# Editing a nanobody against D,D-heptose 1,7-bisphosphate phosphatase

Target, from the Terrabacteria group: MLYIFDLDDTLISSYMRNPGRVYDEWHVLPRRRERLAELLQEGHTIGIATNQAGVAFGHVTEVQVEAKIAAALLALGLPEDTPYEACYGHERGRLKEYRGKPRIICRKPSGHMIRELMARFPQATATGVVYVGDRPEDQAAAEDAGVQFRWAEDFFAEPMTLDAG

Starting nanobody (the binder), numbered sequentially: QVQLQESGGGLVQAGGSLRLSCAASGRTSSIDGMGWYRQAPGKERELVATIISNGNIIYADSVRGRFTIARDNAKNTVYLQMNSLNPEDTAVYYCNAEVLIGKDYDLIDYWGQGTQVTVSS

Structure prediction before any mutation:
């Protein structure tokens, strides 16, 4: 199957919740590394679809987001070439170039990023894709893309398979 | 709730200078950005300058090099130093504070009442 994840508050902690909102202060959330390793061992494919409006609001650049995603992939134990889509636009952003089309069309609750990731995998069908997220706009994005949705809290709370079997 | 109090506008001749100030009170710890917008007659409100919580500063191209924004964190106050003023800078200047709610940039804007800046030739 293709498992697509939101990033902030789904796989890693969100810097927006930290005192001072320091962009590079984040950590992998509990059980994420182990669960993702299990999915890869079972032969599944992993992708990431993330809203990154910090660019539109002038907090960071696209290059900084790309560097953070690369660091997050490493910390999560994921391949360096793990596919991802990041959406930098926001209709209310401070930077004019990120407030309008085409920059905003990818932003969740649109399923645009999910569809782009699916297109990279010719064997992926809608019934073979799960989107995992933590907010209502994640669920709406999955519905728009016509794929299954799972809440991150539920997905990562499931017991891992034990060798005792 | 954030309250904004502006001061410092007025009439000045071209080439002159003015300094605007805006003091924030209330729940100021949640402010992500503070700065200034302006609206000239018959035009849309436009960003002039803003300071973001991470220290980054954004200027409109039309004021870059002439205007300087600074923040006094102890007083929750931003200042806009406007140098080399020209008649095209004539507008009502509004202080703005942006409060981000949640991780996905849900916003609340707070606005001052506006202060008139008039630049005569």
């Amino acid at each position: 199957m293709l498992y697509i994840f939101d990033l902030d508050d789904t796989l890693i902690s969100s810097y927006m919740r930290n005192p001072g909102r320091v962009y590079d202060e984040w950590h992998v959330l509990p059980r994420r590394r182990e669960r993702l390793a299990e999915l890869l061992q079972e032969g599944h494919t992993i992708g990431i679809a993330t809203n990154q409006a910090g660019v539109a609001f002038g907090h960071v650049t696209e290059v900084q987001v790309e560097a953070k995603i690369a660091a997050a992939l490493l910390a999560l134990g994921l391949p360096e070439d793990t596919p991802y889509e990041a959406c930098y636009g926001h209709e209310r952003g401070r930077l004019k170039e990120y407030r309008g089309k085409p920059r905003i069309i990818c932003r969740k609750p649109s399923g645009h990023m999910i569809r782009e990731l699916m297109a990279r995998f010719p064997q992926a069908t809608a019934t073979g894709v799960v989107y995992v997220g933590d907010r209502p706009e994640d669920q709406a994005a999955a519905e728009d893309a016509g794929v299954q949705f799972r809440w991150a809290e539920d997905f990562f709370a499931e017991p891992m398979t034990l060798d005792a079997g | 709730q954030v309250q904004l109090q502006e001061s410092g506008g007025g009439l000045v001749q071209a080439g002159g200078s003015l300094r605007l100030s805006c003091a924030a009170s209330g729940r100021t710890s949640s402010i992500d950005g503070m700065g200034w917008y302006r609206q000239a007659p018959g035009k849309e409100r436009e960003l002039v300058a803003t300071i973001i919580s991470n220290g980054n500063i954004i200027y409109a191209d039309s004021v870059r090099g002439r205007f300087t924004i600074a923040r006094d964190n102890a007083k929750n106050t931003v200042y806009l130093q406007m140098n080399s003023l020209n008649p095209e800078d004539t507008a009502v200047y509004y202080c703005n504070a942006e409060v981000l709610i949640g991780k996905d940039y849900d916003l609340i804007d707070y606005w001052g009442q506006g202060t008139q800046v008039t630049v005569s030739s």

Every structure and binding effect described here is predicted by computation, not measured.

## 1. I52→M

Binder I52, in CDR2, rests against target G58 and R94. What happens with a longer, more flexible methionine?

Prediction: Computed affinity falls sharply, and the starting design remains the baseline. The mutant cannot be placed reliably on the target, perhaps because this spot has little room for extra length.

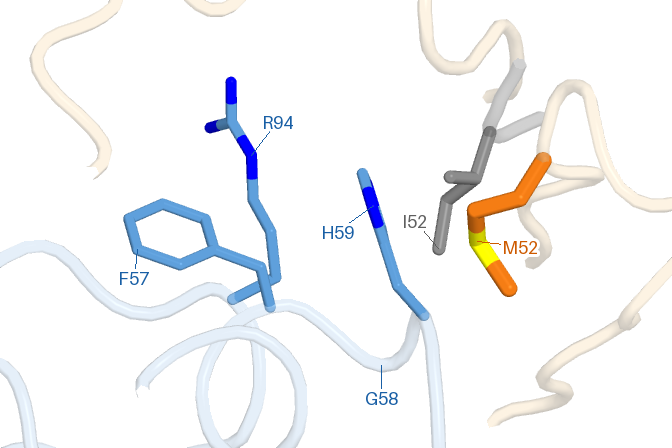
I52→M near target F57, G58, H59 and R94, with the old side chain gray, the new one orange and target residues blue. The close-ups each come from a single predicted structure, whose polar contacts are dashed; the text goes by what most predictions agree on, which may be fewer bonds.

## 2. S53→L and N54→T

In CDR2, S53 only grazes target H59, while N54 hydrogen-bonds to that residue's backbone. How do a greasy leucine and a branched threonine fare?

Prediction: The pair is predicted to weaken binding and is dropped. No dependable complex emerges. Threonine may be too short for asparagine's hydrogen bond, but leucine could also be responsible.

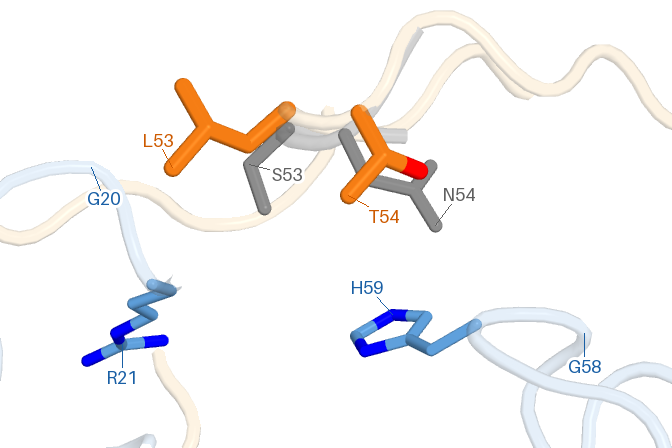
S53→L and N54→T near target G20, R21, G58 and H59.

## 3. D32→Q and I58→H

CDR1's D32 forms salt bridges with target R21 and R94 and hydrogen-bonds to H59. CDR2's I58 lies against target R94 and L95. What do glutamine and histidine do here?

Prediction: Together they are predicted to be very harmful, so neither stays. The mutant's placement is uncertain. Losing the charge that pairs with the arginines, or the hydrophobic contact with L95, could explain this.

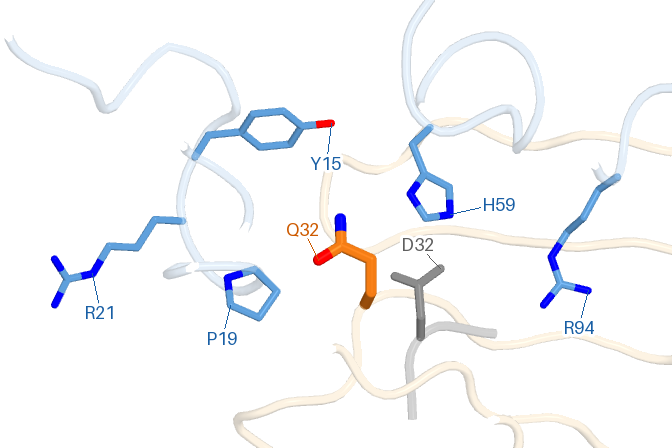
D32→Q near target Y15, R21, H59 and R94.

## 4. I52→W and D104→Q

Binder I52 touches target G58 and R94. In CDR3, D104 hydrogen-bonds through its backbone to target R107 and sits near the similarly charged E137. What follows from enlarging one and neutralizing the other?

Prediction: Modelled affinity drops steeply, and the baseline stands. There is no trustworthy pose to inspect. Tryptophan may crowd position 52, as methionine seemed to, leaving glutamine's own effect unknown.

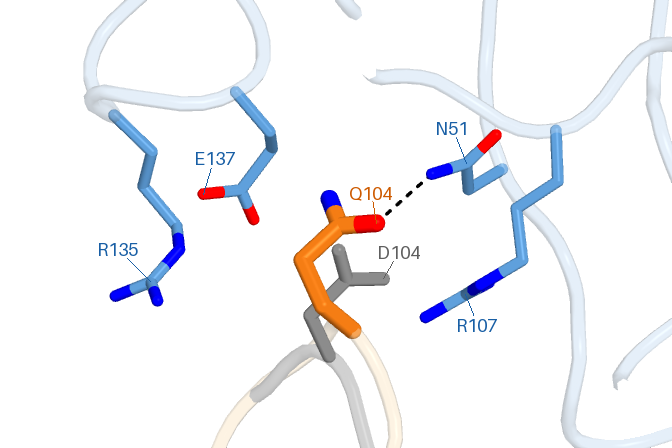
D104→Q near target N51, R107, R135 and E137.

## 5. Y105→G

CDR3's Y105 nestles among target M16, A53, G54, F57 and H59, hydrogen-bonding to Y15 and, through its backbone, to H90. What if its side chain is removed?

Prediction: The edit is predicted to be harmful, and tyrosine stays. The mutant finds no convincing position on the target. Glycine probably leaves the pocket empty and loosens the loop.

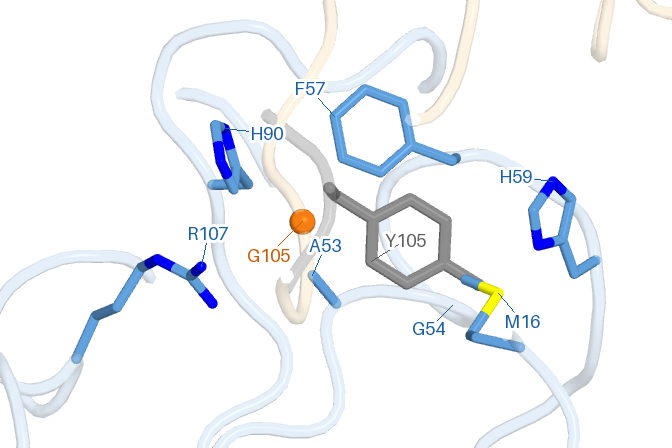
Y105→G near target M16, A53, G54, F57, H59 and H90.

## 6. G33→E

Binder G33, in CDR1, just brushes target R94. How does a glutamate fare beside that positive charge?

Prediction: It is expected to weaken binding greatly and is discarded. Without a reliable complex, the cause is unclear. Opposite charges attract, but the side chain may not fit where glycine sat.

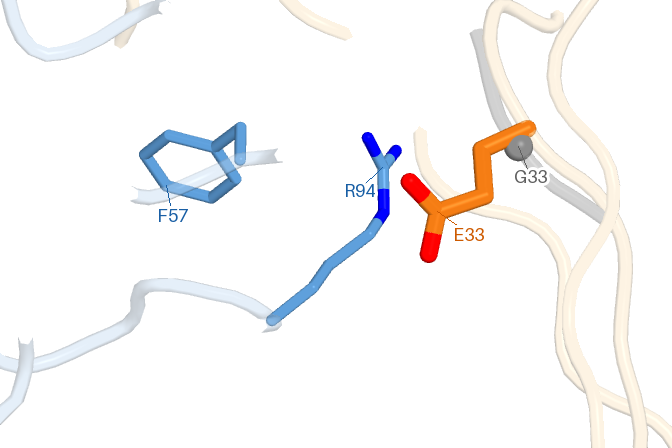
G33→E, overlaid on the baseline pose, near target F57 and R94.

## 7. E98→Y

CDR3's E98 forms a salt bridge with target R94. What comes of trading that charge for an aromatic ring?

Prediction: Computed affinity rises, and this mutant becomes the baseline. Y98 lies against target F57 and R94. That arginine loses binder D32 and I52 as partners, but gains hydrogen bonds from Y37 and N96 and contact with L47. D32 also lets go of target H59. The ring and the newly engaged framework residues, Y37 and L47, seem to outweigh the lost salt bridges.

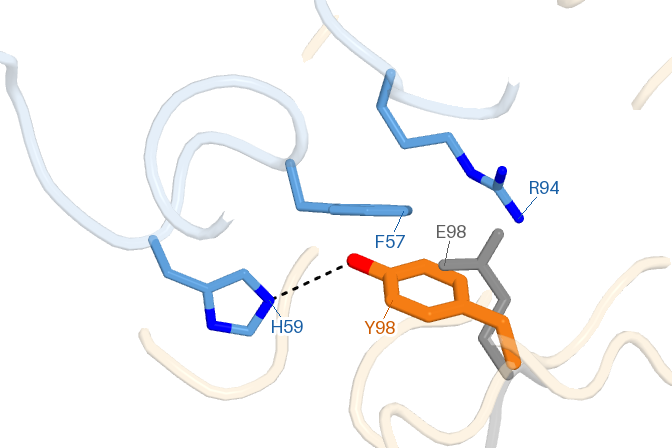
E98→Y near target F57, H59 and R94.

## 8. D32→F and Y105→S

Binder D32 now pairs with target R21, while Y105 contacts target Y15, M16, Q52, A53, G54 and H90. What if the first becomes aromatic and the second small and polar?

Prediction: The combination is predicted to be highly harmful and is set aside. Its binding arrangement is unresolved. Phenylalanine cannot form a salt bridge, and serine, like glycine, probably underfills the pocket. Their separate costs are unknown.

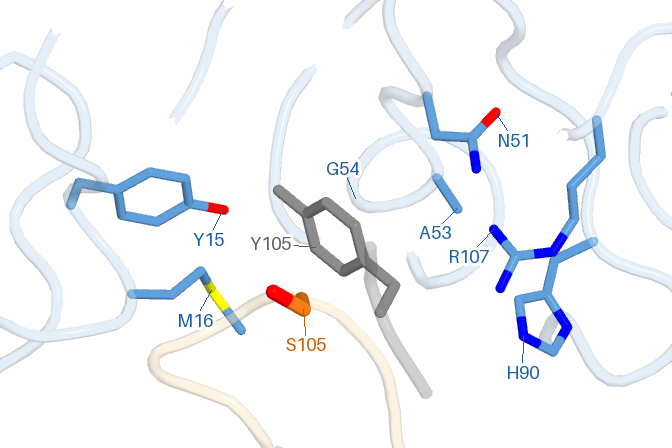
Y105→S, overlaid on the baseline pose, near target Y15, M16, A53, G54 and H90.

## 9. L100→E and K103→H

In CDR3, L100 touches target F57 and H59, and its backbone hydrogen-bonds to R21. K103 makes salt bridges with target D6, D134 and D138, though it lies near the positive K108. How do glutamate and histidine compare?

Prediction: Modelled affinity falls, leaving the baseline unchanged. E100 keeps the backbone bond but exchanges F57 and H59 for target M16. H103 hydrogen-bonds to target D9 and R17 but forms no salt bridges. A short, mostly neutral histidine likely suits the acidic cluster poorly, though glutamate may share the blame.

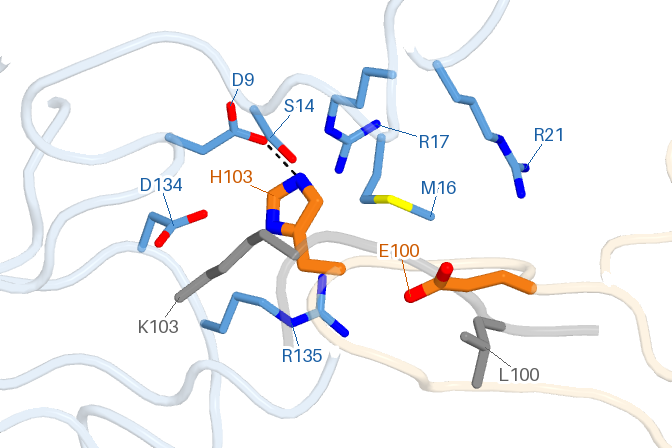
L100→E and K103→H near target D9, M16, R17, R21, D134 and R135.

## 10. L100→F and L107→P

Binder L100 leans on target F57 and H59. Further along CDR3, L107 touches target F57 and R92, with a backbone hydrogen bond to the latter. What do a flat phenylalanine and a rigid proline bring?

Prediction: The pair is predicted to strengthen binding, and both edits join the baseline. F100 adds contact with target M16, P107 preserves leucine's contacts, and binder D106 gains a hydrogen bond to target H90. Broader packing or a stiffer loop may offset losses elsewhere, including binder K103's salt bridge to target D138.

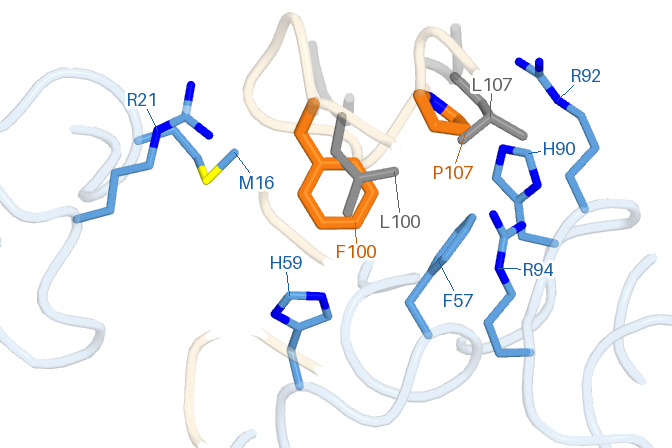
L100→F and L107→P near target M16, R21, F57, H59, H90 and R92.

## 11. Y98→W

Binder Y98 sits against target F57 and R94 and now hydrogen-bonds to H59. What does a larger aromatic do?

Prediction: Expected affinity falls a long way, so tyrosine is retained. W98 keeps only R94, which loses its contacts with binder L47 and N96. Tryptophan lacks the hydroxyl, and its bulk probably disturbs the arrangement around the arginine.

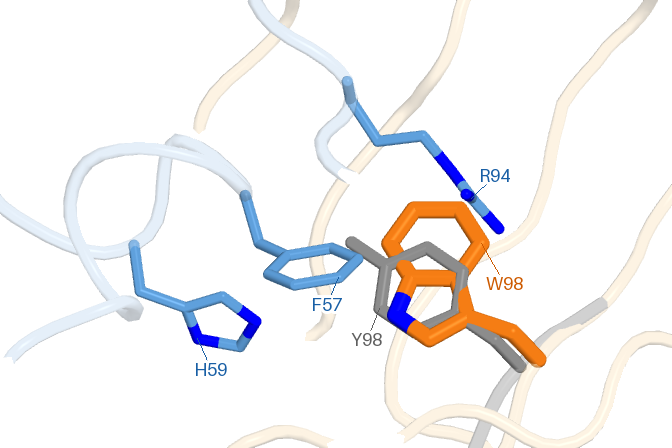
Y98→W near target F57, H59 and R94.

## 12. N54→D and N56→K

In CDR2, N54 and N56 hydrogen-bond to the backbones of target H59 and G58, respectively. What happens when both become charged?

Prediction: These edits are predicted to weaken binding severely, and neither is kept. Both residues now meet target R94, D54 through a salt bridge and K56 through packing. The backbone bonds vanish, and binder Y105 loses target F57 and H90. The binder appears to shift, at a cost the new salt bridge cannot repay.

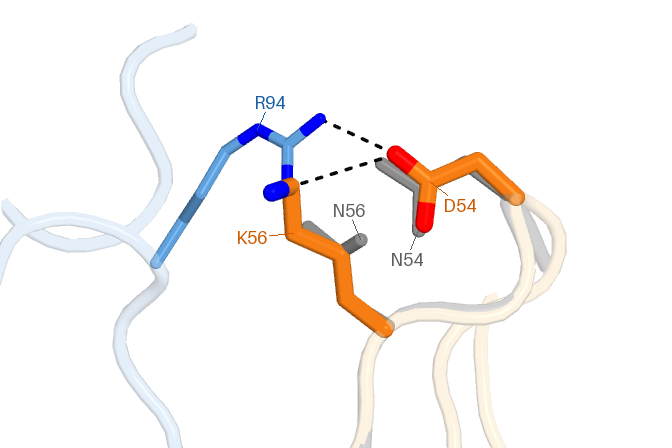
N54→D and N56→K near target R94, with the baseline binder overlaid on the mutant's pose.

## 13. I52→T

Binder I52 currently contacts target G58 and H59. How does a smaller, more polar branched residue fare?

Prediction: Threonine is predicted to be helpful and enters the baseline. T52 touches only H59, but binder N56 gains a hydrogen bond to that residue's backbone, and Y105 regains target Q52. Less bulk may let CDR2 settle closer, consistent with the earlier methionine and tryptophan mutants.

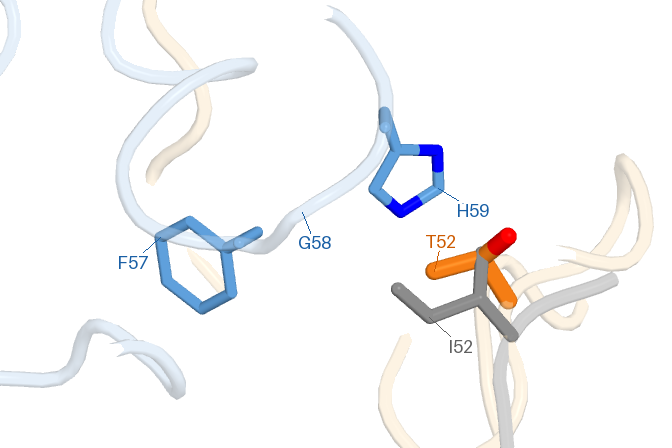
I52→T near target F57, G58 and H59.

## 14. D109→G

CDR3's D109 forms salt bridges with target R92 and R94. What is the effect of glycine here?

Prediction: Computed affinity plunges, and aspartate stays. G109 makes no lasting contact with the target. Binder K103 also loses its salt bridge to target D6, and Y105 loses F57, suggesting that D109 helps position the whole loop.

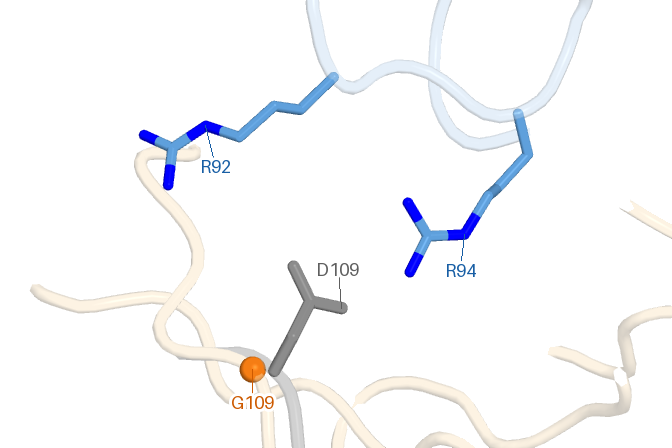
D109→G near target R92 and R94.

## 15. F100→L

Binder F100 covers target M16, F57 and H59. What happens if leucine returns while P107 remains?

Prediction: The reversal is predicted to weaken binding, so phenylalanine stays. L100 touches the same residues and adds a backbone hydrogen bond to target R21, while binder D106 loses its bond to target H90. The contacts alone do not explain the result, though a broad ring may fit more snugly. This isolates a predicted benefit for F100, while proline's own contribution remains unknown.

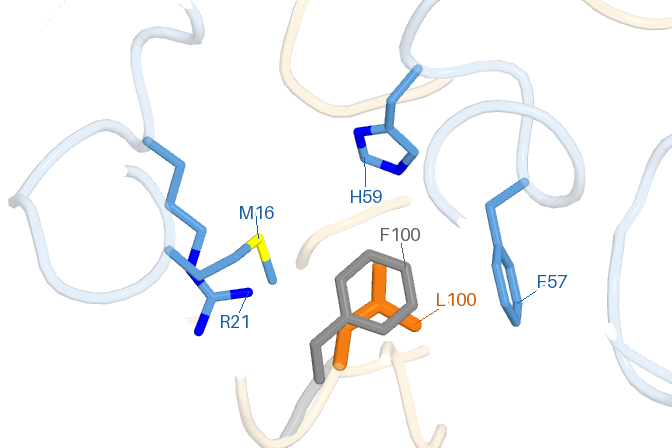
F100→L near target M16, R21, F57 and H59.

## What this target wants from a binder

The best design carries I52→T, E98→Y, L100→F and L107→P. It has a confidently modelled interface and is predicted to bind far more strongly than the starting nanobody.

Final sequence: QVQLQESGGGLVQAGGSLRLSCAASGRTSSIDGMGWYRQAPGKERELVATITSNGNIIYADSVRGRFTIARDNAKNTVYLQMNSLNPEDTAVYYCNAYVFIGKDYDPIDYWGQGTQVTVSS

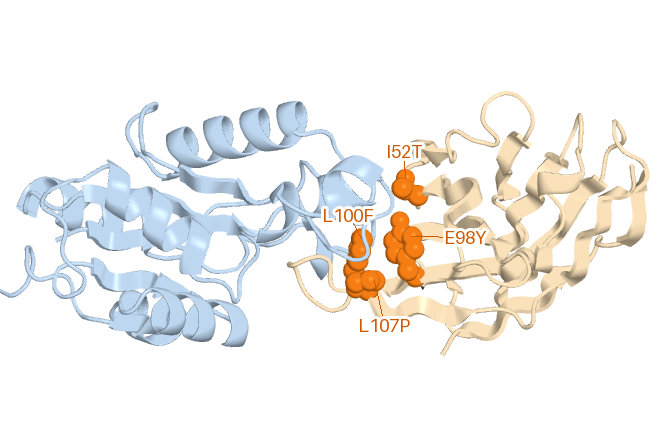
The final complex, with the target pale blue, the binder pale orange and the edited side chains as orange spheres.

The predictions favor aromatic CDR3 residues around target M16, F57 and H59: tyrosine at binder position 98, phenylalanine at 100 and a pocket-filling tyrosine at 105. Proline is accommodated at 107.

They also favor well-placed charges. Binder D109 pairs with target R92 and R94, and its removal is costly. Binder K103 meets target D6 and D134, and binder D32 meets target R21, though these were only changed alongside other edits. Target R94 is further held by binder Y37, L47, I58, N96 and Y98.

In CDR2, the preference is for a small threonine at 52, with the asparagines at 54 and 56 bonding to the backbone of target G58 and H59.

The predictions argue against added bulk at binder position 52, glutamate in place of G33, tryptophan at 98, small residues at 105, glycine at 109, and charging 54 and 56 together.